Mutating a minibinder against chorismate mutase

The target was a chorismate mutase from Alphaproteobacteria, with this sequence: MQQPQDCLSMAELRPAIDALDREIVALLVRRAAYIDRAAQLKPTEGLPARIDARVEEVVANVRRAGTELGLDPDLAEALWRHLIDWSIAREEQVLGPSAARSGTSSASPSEGQTE

The starting binder was a miniprotein of 73 residues: SAAAANLDALYSPDETRLIAGIWAILGAYSVETREEAIEYYDDKLAQTSNPEAREIYRDGKREVLERLDREAQ

Co-folded model of the target and the binder:
């Protein structure tokens, strides 16, 4: 794949961006496989699909990574909140309503089971 | 469109919806003019026939154009 500075026209640049976008999509699909595995493991540990403290920890981590790597941390947060919400909904689909058990805590996830 | 059908065949509907959300958010942070916004979101719309993904792109396009119009005033 050509480096950005080596692209001398839009005709050269567009294929490089398209190839990178395919790599990004492949990583997202790969990440979804780990989310499916998390849905299998969480019931064995008595965990719900949504764990609010973990959501905020992930957002803080990705904001910090964005700052360190040169991505707008607000953009990183927006992307990861969408990805997290999608992932939780997918876990709830795999688990089903009865398997998405959380304790009696008021911090129980929003019930994606009704979506 | 034939291009939309090809992309839909590569990914499940849920994956297509995820991807649409990612691209819509990236568009909102990267386009700087109405012309850029229209080109970006219309290109994304042409790539899928998934109704949820198309709604995400239309909503994103509308929100970005409204923001750019306010900033131009």
């Amino acid at each position: 794949m050509q480096q950005p500075q080596d692209c001398l026209s839009m005709a050269e640049l567009r294929p490089a961006i398209d190839a990178l976008d395919r790599e990004i999509v492949a990583l997202l699909v790969r990440r979804a496989a780990y989310i499916d595995r998390a849905a299998q493991l969480k019931p064995t540990e008595g965990l719900p699909a949504r764990i609010d403290a973990r959501v905020e920890e992930v957002v803080a981590n990705v904001r910090r990574a964005g700052t360190e790597l040169g991505l707008d941390p607000d953009l990183a947060e927006a992307l990861w909140r969408h990805l997290i919400d999608w992932s939780i909904a997918r876990e709830e689909q795999v688990l089903g309503p009865s398997a998405a058990r959380s304790g009696t805590s008021s911090a129980s996830p929003s019930e994606g089971q009704t979506e | 469109s034939a291009a939309a059908a090809n992309l839909d065949a590569l990914y499940s509907p849920d994956e297509t919806r995820l991807i649409a959300g990612i691209w819509a958010i990236l568009g909102a942070y990267s386009v700087e003019t109405r012309e850029e916004a229209i080109e970006y979101y219309d290109d994304k719309l042409a790539q899928t026939s998934n109704p949820e993904a198309r709604e995400i792109y239309r909503d994103g396009k509308r929100e970005v154009l409204e923001r750019l119009d306010r900033e131009a005033q």

The site lay on the target's helices, where the hydrophobic residues I24, V25, V29, L75, A78, L79, L83 and W86 were joined by the polar D21, D74 and H82. The binder met it with Y11 from a loop and with D14, L18, I19, I22, W23, I25, L26 and Y29 from its first helix. Every effect on binding described here came from a calculated interface score rather than a measurement, and the structures were likewise predictions. Each design was made by mutating the current lead, meaning the best binder so far, and was compared with it.

The first design, G21Y/I38E/Y57I, was far inferior by the score. Binder G21, in helix 1, had only grazed target H82, while I38 and Y57, in the binder's second and third helices, had no steady contact with the target. The mutant could not be placed with confidence. Crowding at position 21 or a disturbed fold might have been responsible, but the three mutations were not separated.

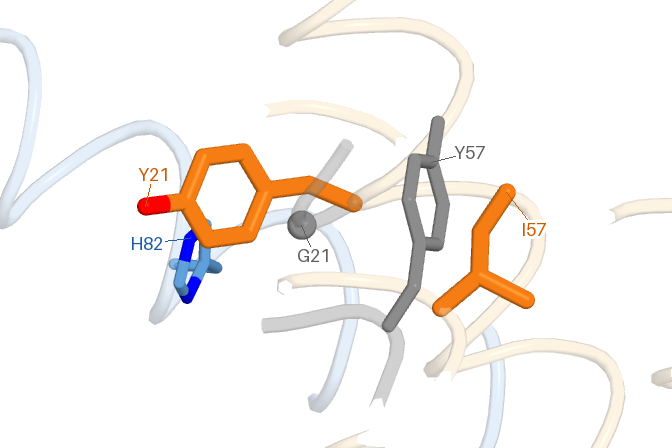
G21Y and Y57I are shown with target H82, with old side chains in gray, new ones in orange and target residues in blue. The close-ups each come from a single predicted structure, whose polar contacts are dashed; some don't hold up in repeat predictions, and the text doesn't count them.

Y29K was expected to reduce affinity. The tyrosine, in helix 1, had rested against target D74 and L75, and with lysine no reliable binding mode emerged. A positive charge near an aspartate can look attractive, but the packing of the ring apparently mattered more.

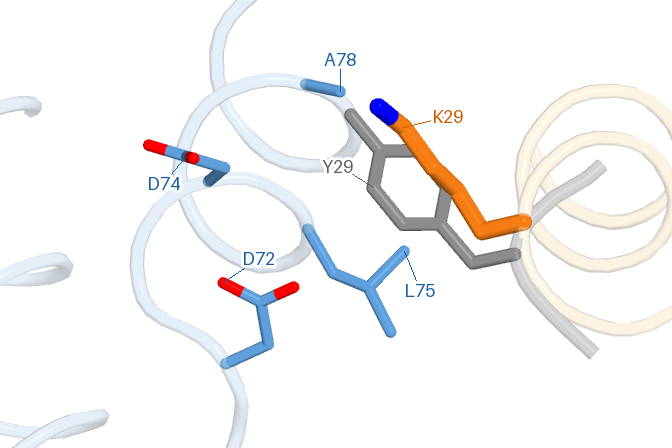
Y29K is shown with target D72, D74, L75 and A78.

Next came D14V/R17F/L18Y, which was expected to hurt binding badly. In helix 1, D14 had lain against target W86 and formed a backbone hydrogen bond with it, and R17 had brushed target H82 and W86. Binder L18 had contacted target L83 and W86, with a backbone hydrogen bond to H82. The new complex was too uncertain to reveal which mutation did the harm.

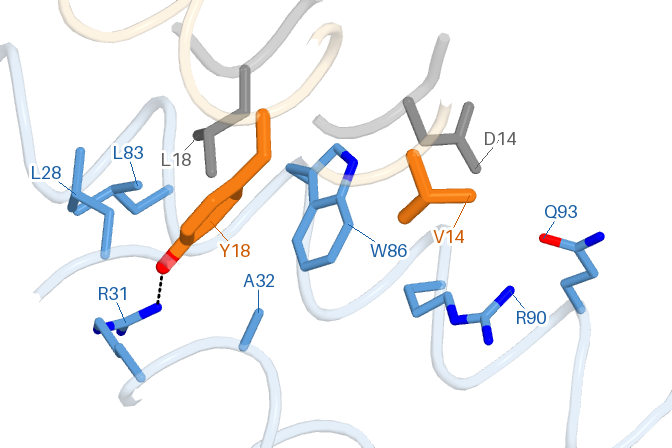
L18Y and D14V appear among target residues including L28, L83, W86 and R90.

R17A alone was inferior by the score. Alanine gave up the arginine's faint contact with target H82 and W86, while binder I22 picked up target L83. Those small shifts did not readily explain the loss.

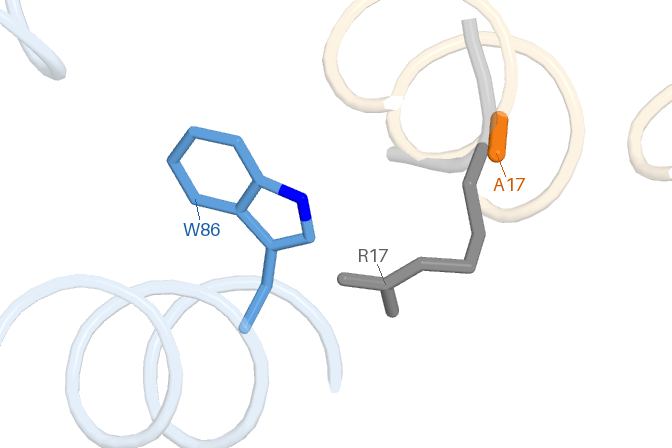
R17A is shown with target W86.

A large drop in affinity was predicted for L18S. The leucine had sat against target L83 and W86, and the serine variant found no dependable position on the target. A small, polar side chain probably could not cover that hydrophobic surface.

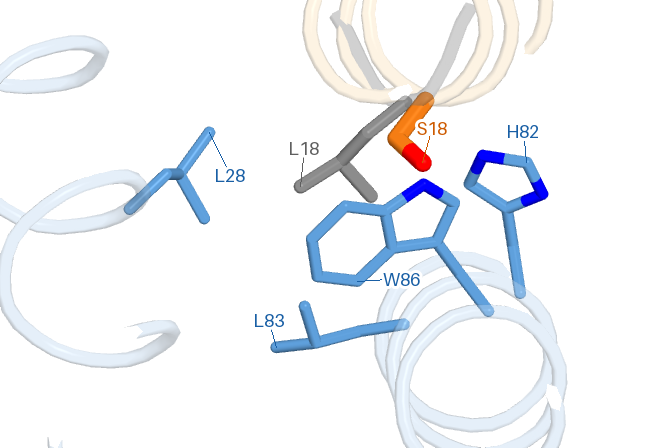
L18S, overlaid on the earlier design's pose, is shown with target L28, H82, L83 and W86.

The combination R17M/G21S/I25Y scored far below the current lead. Of these helix 1 residues, R17 and G21 had only skimmed the target, whereas I25 had nestled against target A78, L79 and H82. No trustworthy complex was obtained. A tyrosine too bulky for that spot was a plausible cause, though it was not tested alone.

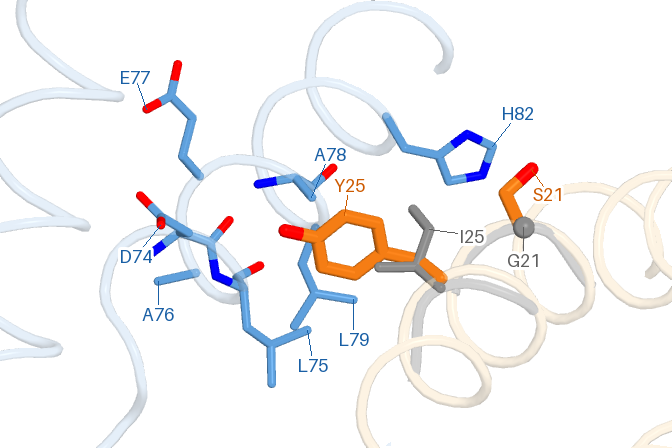
I25Y and G21S, overlaid on the earlier design's pose, appear with target residues including A78, L79 and H82.

I25N was expected to reduce affinity sharply. The isoleucine's contacts with target A78, L79 and H82 gave way to an uncertain placement of the whole binder. Asparagine carries a polar amide without adding bulk, which suggested that this position needed hydrophobic character.

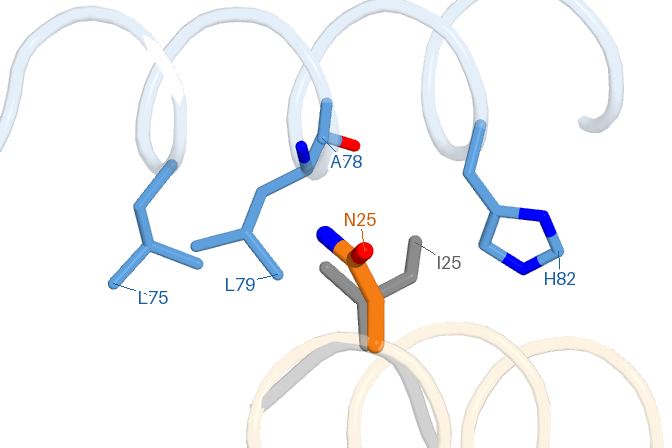
I25N, overlaid on the earlier design's pose, is shown with target L75, A78, L79 and H82.

At the same position, I25L was inferior by the score. Leucine reached target A78, L79 and H82 just as isoleucine had, so the contacts alone gave no explanation. The two side chains differ only in where they branch, and isoleucine's shape may simply have fitted more closely.

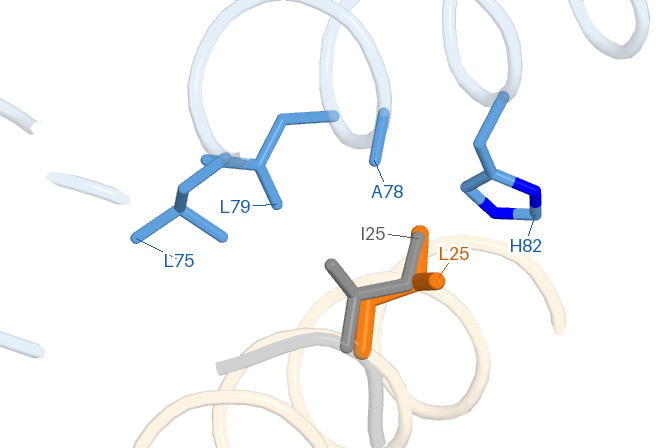
I25L is shown with target L75, A78, L79 and H82.

W23H was expected to hurt a great deal. The tryptophan, in helix 1, had lain across target D21 and I24, and the histidine variant had no well-defined binding mode. Histidine is aromatic too, but its smaller, more polar ring presumably could not replace the broad face of the indole.

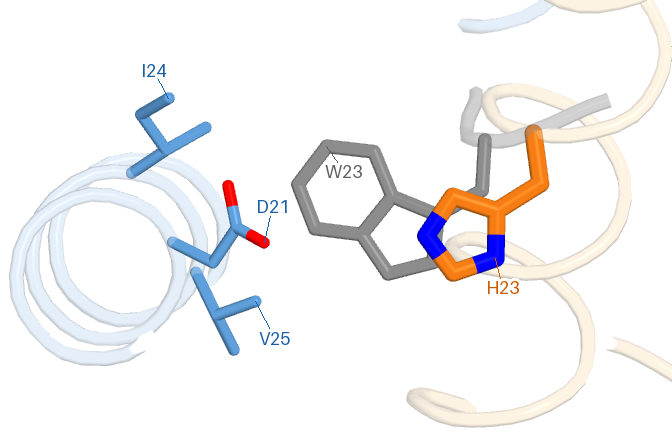
W23H is shown with target D21, I24 and V25.

By the score, I22H was far inferior, and the starting binder remained the current lead. The isoleucine had pressed against target L79 and H82, and with histidine the complex could not be modelled reliably. Burying polar ring nitrogens beside a leucine was a likely cost.

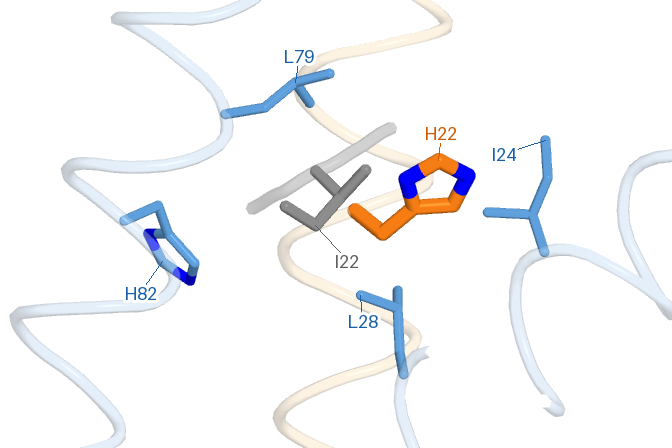
I22H is shown with target I24, L28, L79 and H82.

The design T16V/I22F/Y29F was expected to enhance affinity greatly, and it became the current lead, with all three mutations carried forward. Binder position 16 had no steady target contact before or after. Where I22 had met target L79 and H82, F22 reached target I24, L28 and L79 and made a backbone hydrogen bond to H82. Binder F29 kept target D74 and L75 and added A78, while binder L18 shifted from target L83 to L28. The larger nonpolar ring at position 22 seemed to bridge more of the hydrophobic site, but this design could not apportion the credit.

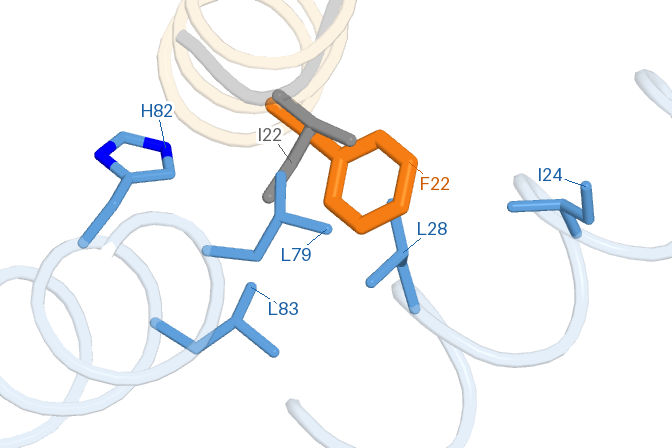
I22F is shown with target I24, L28, L79, H82 and L83.

The reversal F22I was inferior by the score to the new lead. Isoleucine fell back to target L79 and H82, losing I24 and L28. Binder L18 returned from target L28 to L83, and binder L26 gained target L79. This isolated a contribution from F22, probably through its longer reach. Taken with I22H, it suggested that a ring helped here only if it was nonpolar.

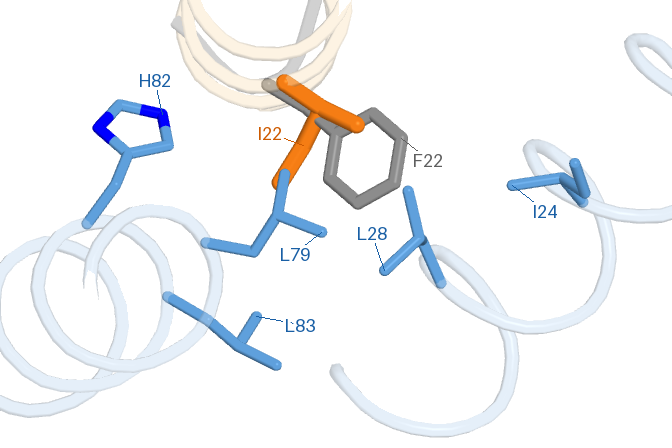
F22I is shown with target I24, L28, L79, H82 and L83.

D14Y/E15F/R17H left predicted affinity essentially unchanged and was not kept. In helix 1, Y14 preserved the aspartate's contacts with target W86 and added R90, F15 extended the glutamate's contact with target V29 to A32 and W86, and H17 remained at the fringe. Meanwhile binder Y11 lost its hold on target V25 and V29. The gains and losses may have cancelled.

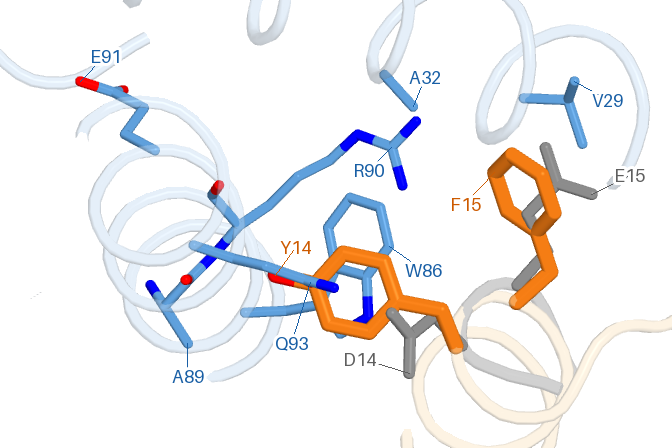
D14Y and E15F appear with target residues including V29, A32, W86 and R90.

W23M was expected to reduce affinity. In the current lead, the tryptophan spanned target D21, I24 and V25, whereas methionine reached only I24. Binder L26 also lost target L75, although F22 gained target L83. Two salt bridges appeared, from binder E39 to target R14 and from binder K44 to target D21, but they apparently did not make up for the lost packing.

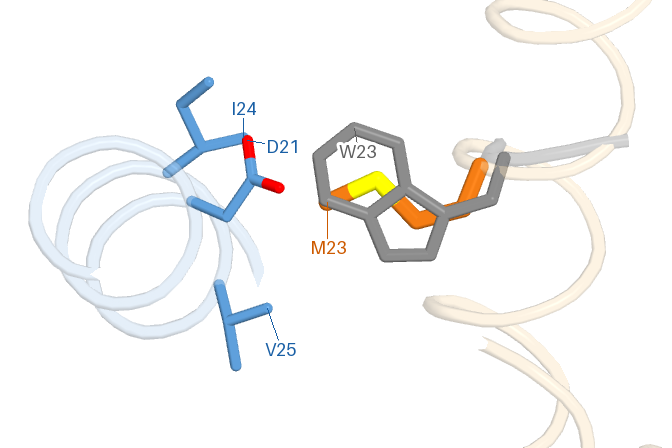
W23M is shown with target D21, I24 and V25.

W23L/F29Y/V64A came out far inferior by the score. Leucine at binder position 23 kept none of the tryptophan's contacts, and Y29 held target D74 and L75 but lost A78. Position 64, in the binder's third helix, had no steady target contact either way, and binder L18 and F22 both gained target L83. Losing the indole was a likely contributor, although the other mutations could have shared the blame.

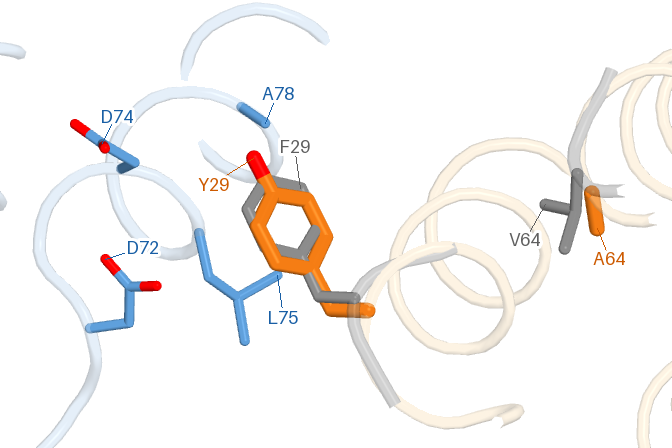
F29Y and V64A are shown with target D72, D74, L75 and A78.

On its own, W23V was expected to hurt binding severely. Without the ring that had covered target D21, I24 and V25, the binder had no convincing placement. Hydrophobicity alone seemed insufficient at this position, where every replacement tried was smaller than tryptophan.

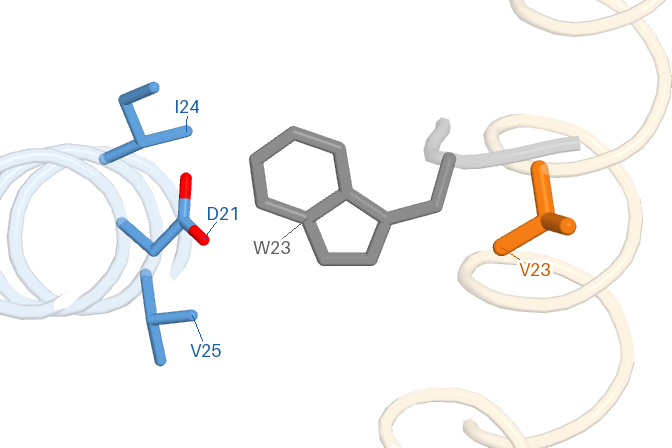
W23V is shown with target D21, I24 and V25.

For D14S/L18V/I19V, the prediction was much lower affinity. Binder S14 kept the backbone hydrogen bond to target W86 and added another hydrogen bond, but no longer packed against it. Binder V18 contacted target H82 and W86 without reaching L28 as leucine had, and V19 still met target V25. All three side chains had shrunk, so looser packing was a reasonable explanation, though no single mutation could be blamed.

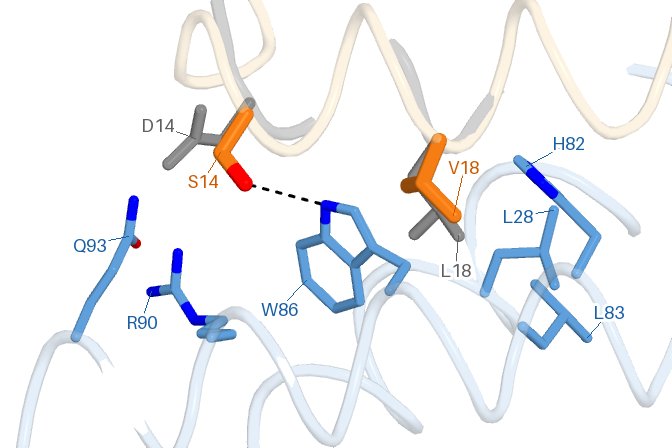
L18V and D14S appear with target residues including L28, H82, W86 and R90.

R17E was superior by the score and became the current lead. Glutamate, like the arginine before it, made only glancing contact with target H82, so direct contacts did not explain the gain. A negative charge may have suited the surroundings of target H82 and R90. Merely removing the positive charge seemed an unlikely explanation, since R17A had scored worse in the starting binder.

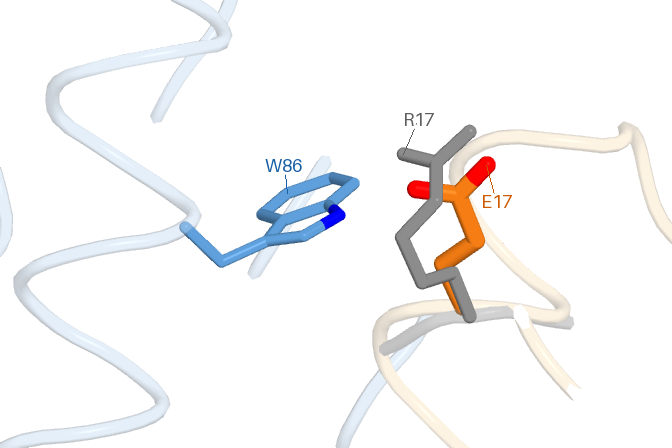
R17E is shown with target W86.

The best design overall therefore carried T16V/R17E/I22F/Y29F and was far superior to the start by the score. Its sequence was: SAAAANLDALYSPDEVELIAGFWAILGAFSVETREEAIEYYDDKLAQTSNPEAREIYRDGKREVLERLDREAQ

Its interface was predicted with confidence, still rested mainly on helix 1, and included a salt bridge between binder D14 and target R90.

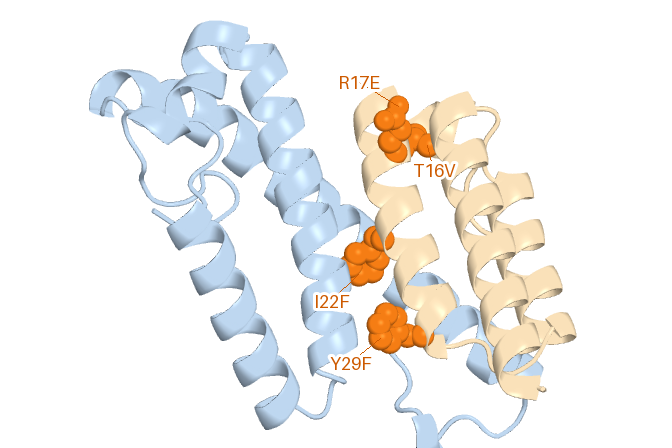
The whole final complex is shown with the target in pale blue, the binder in pale orange and the side chains that differ from the start as orange spheres.

What the predictions favored against this target was a helix with a broad, closely fitted hydrophobic face. The clearest preferences were leucine at binder position 18 against target L28 and W86, phenylalanine at 22 across target I24, L28 and L79, tryptophan at 23 over target D21, I24 and V25, and isoleucine at 25 against target A78, L79 and H82. An aromatic ring suited position 29 beside target D74 and L75, although phenylalanine was never compared with tyrosine in isolation, and T16V was never tested alone either. Binder Y11, D14, E15, I19 and L26 completed the interface, and glutamate was preferred at position 17 on its edge. The predictions argued against polar or charged replacements at binder positions 18, 22, 25 and 29, against shrinking W23, and against trading hydrophobic packing for extra salt bridges or hydrogen bonds.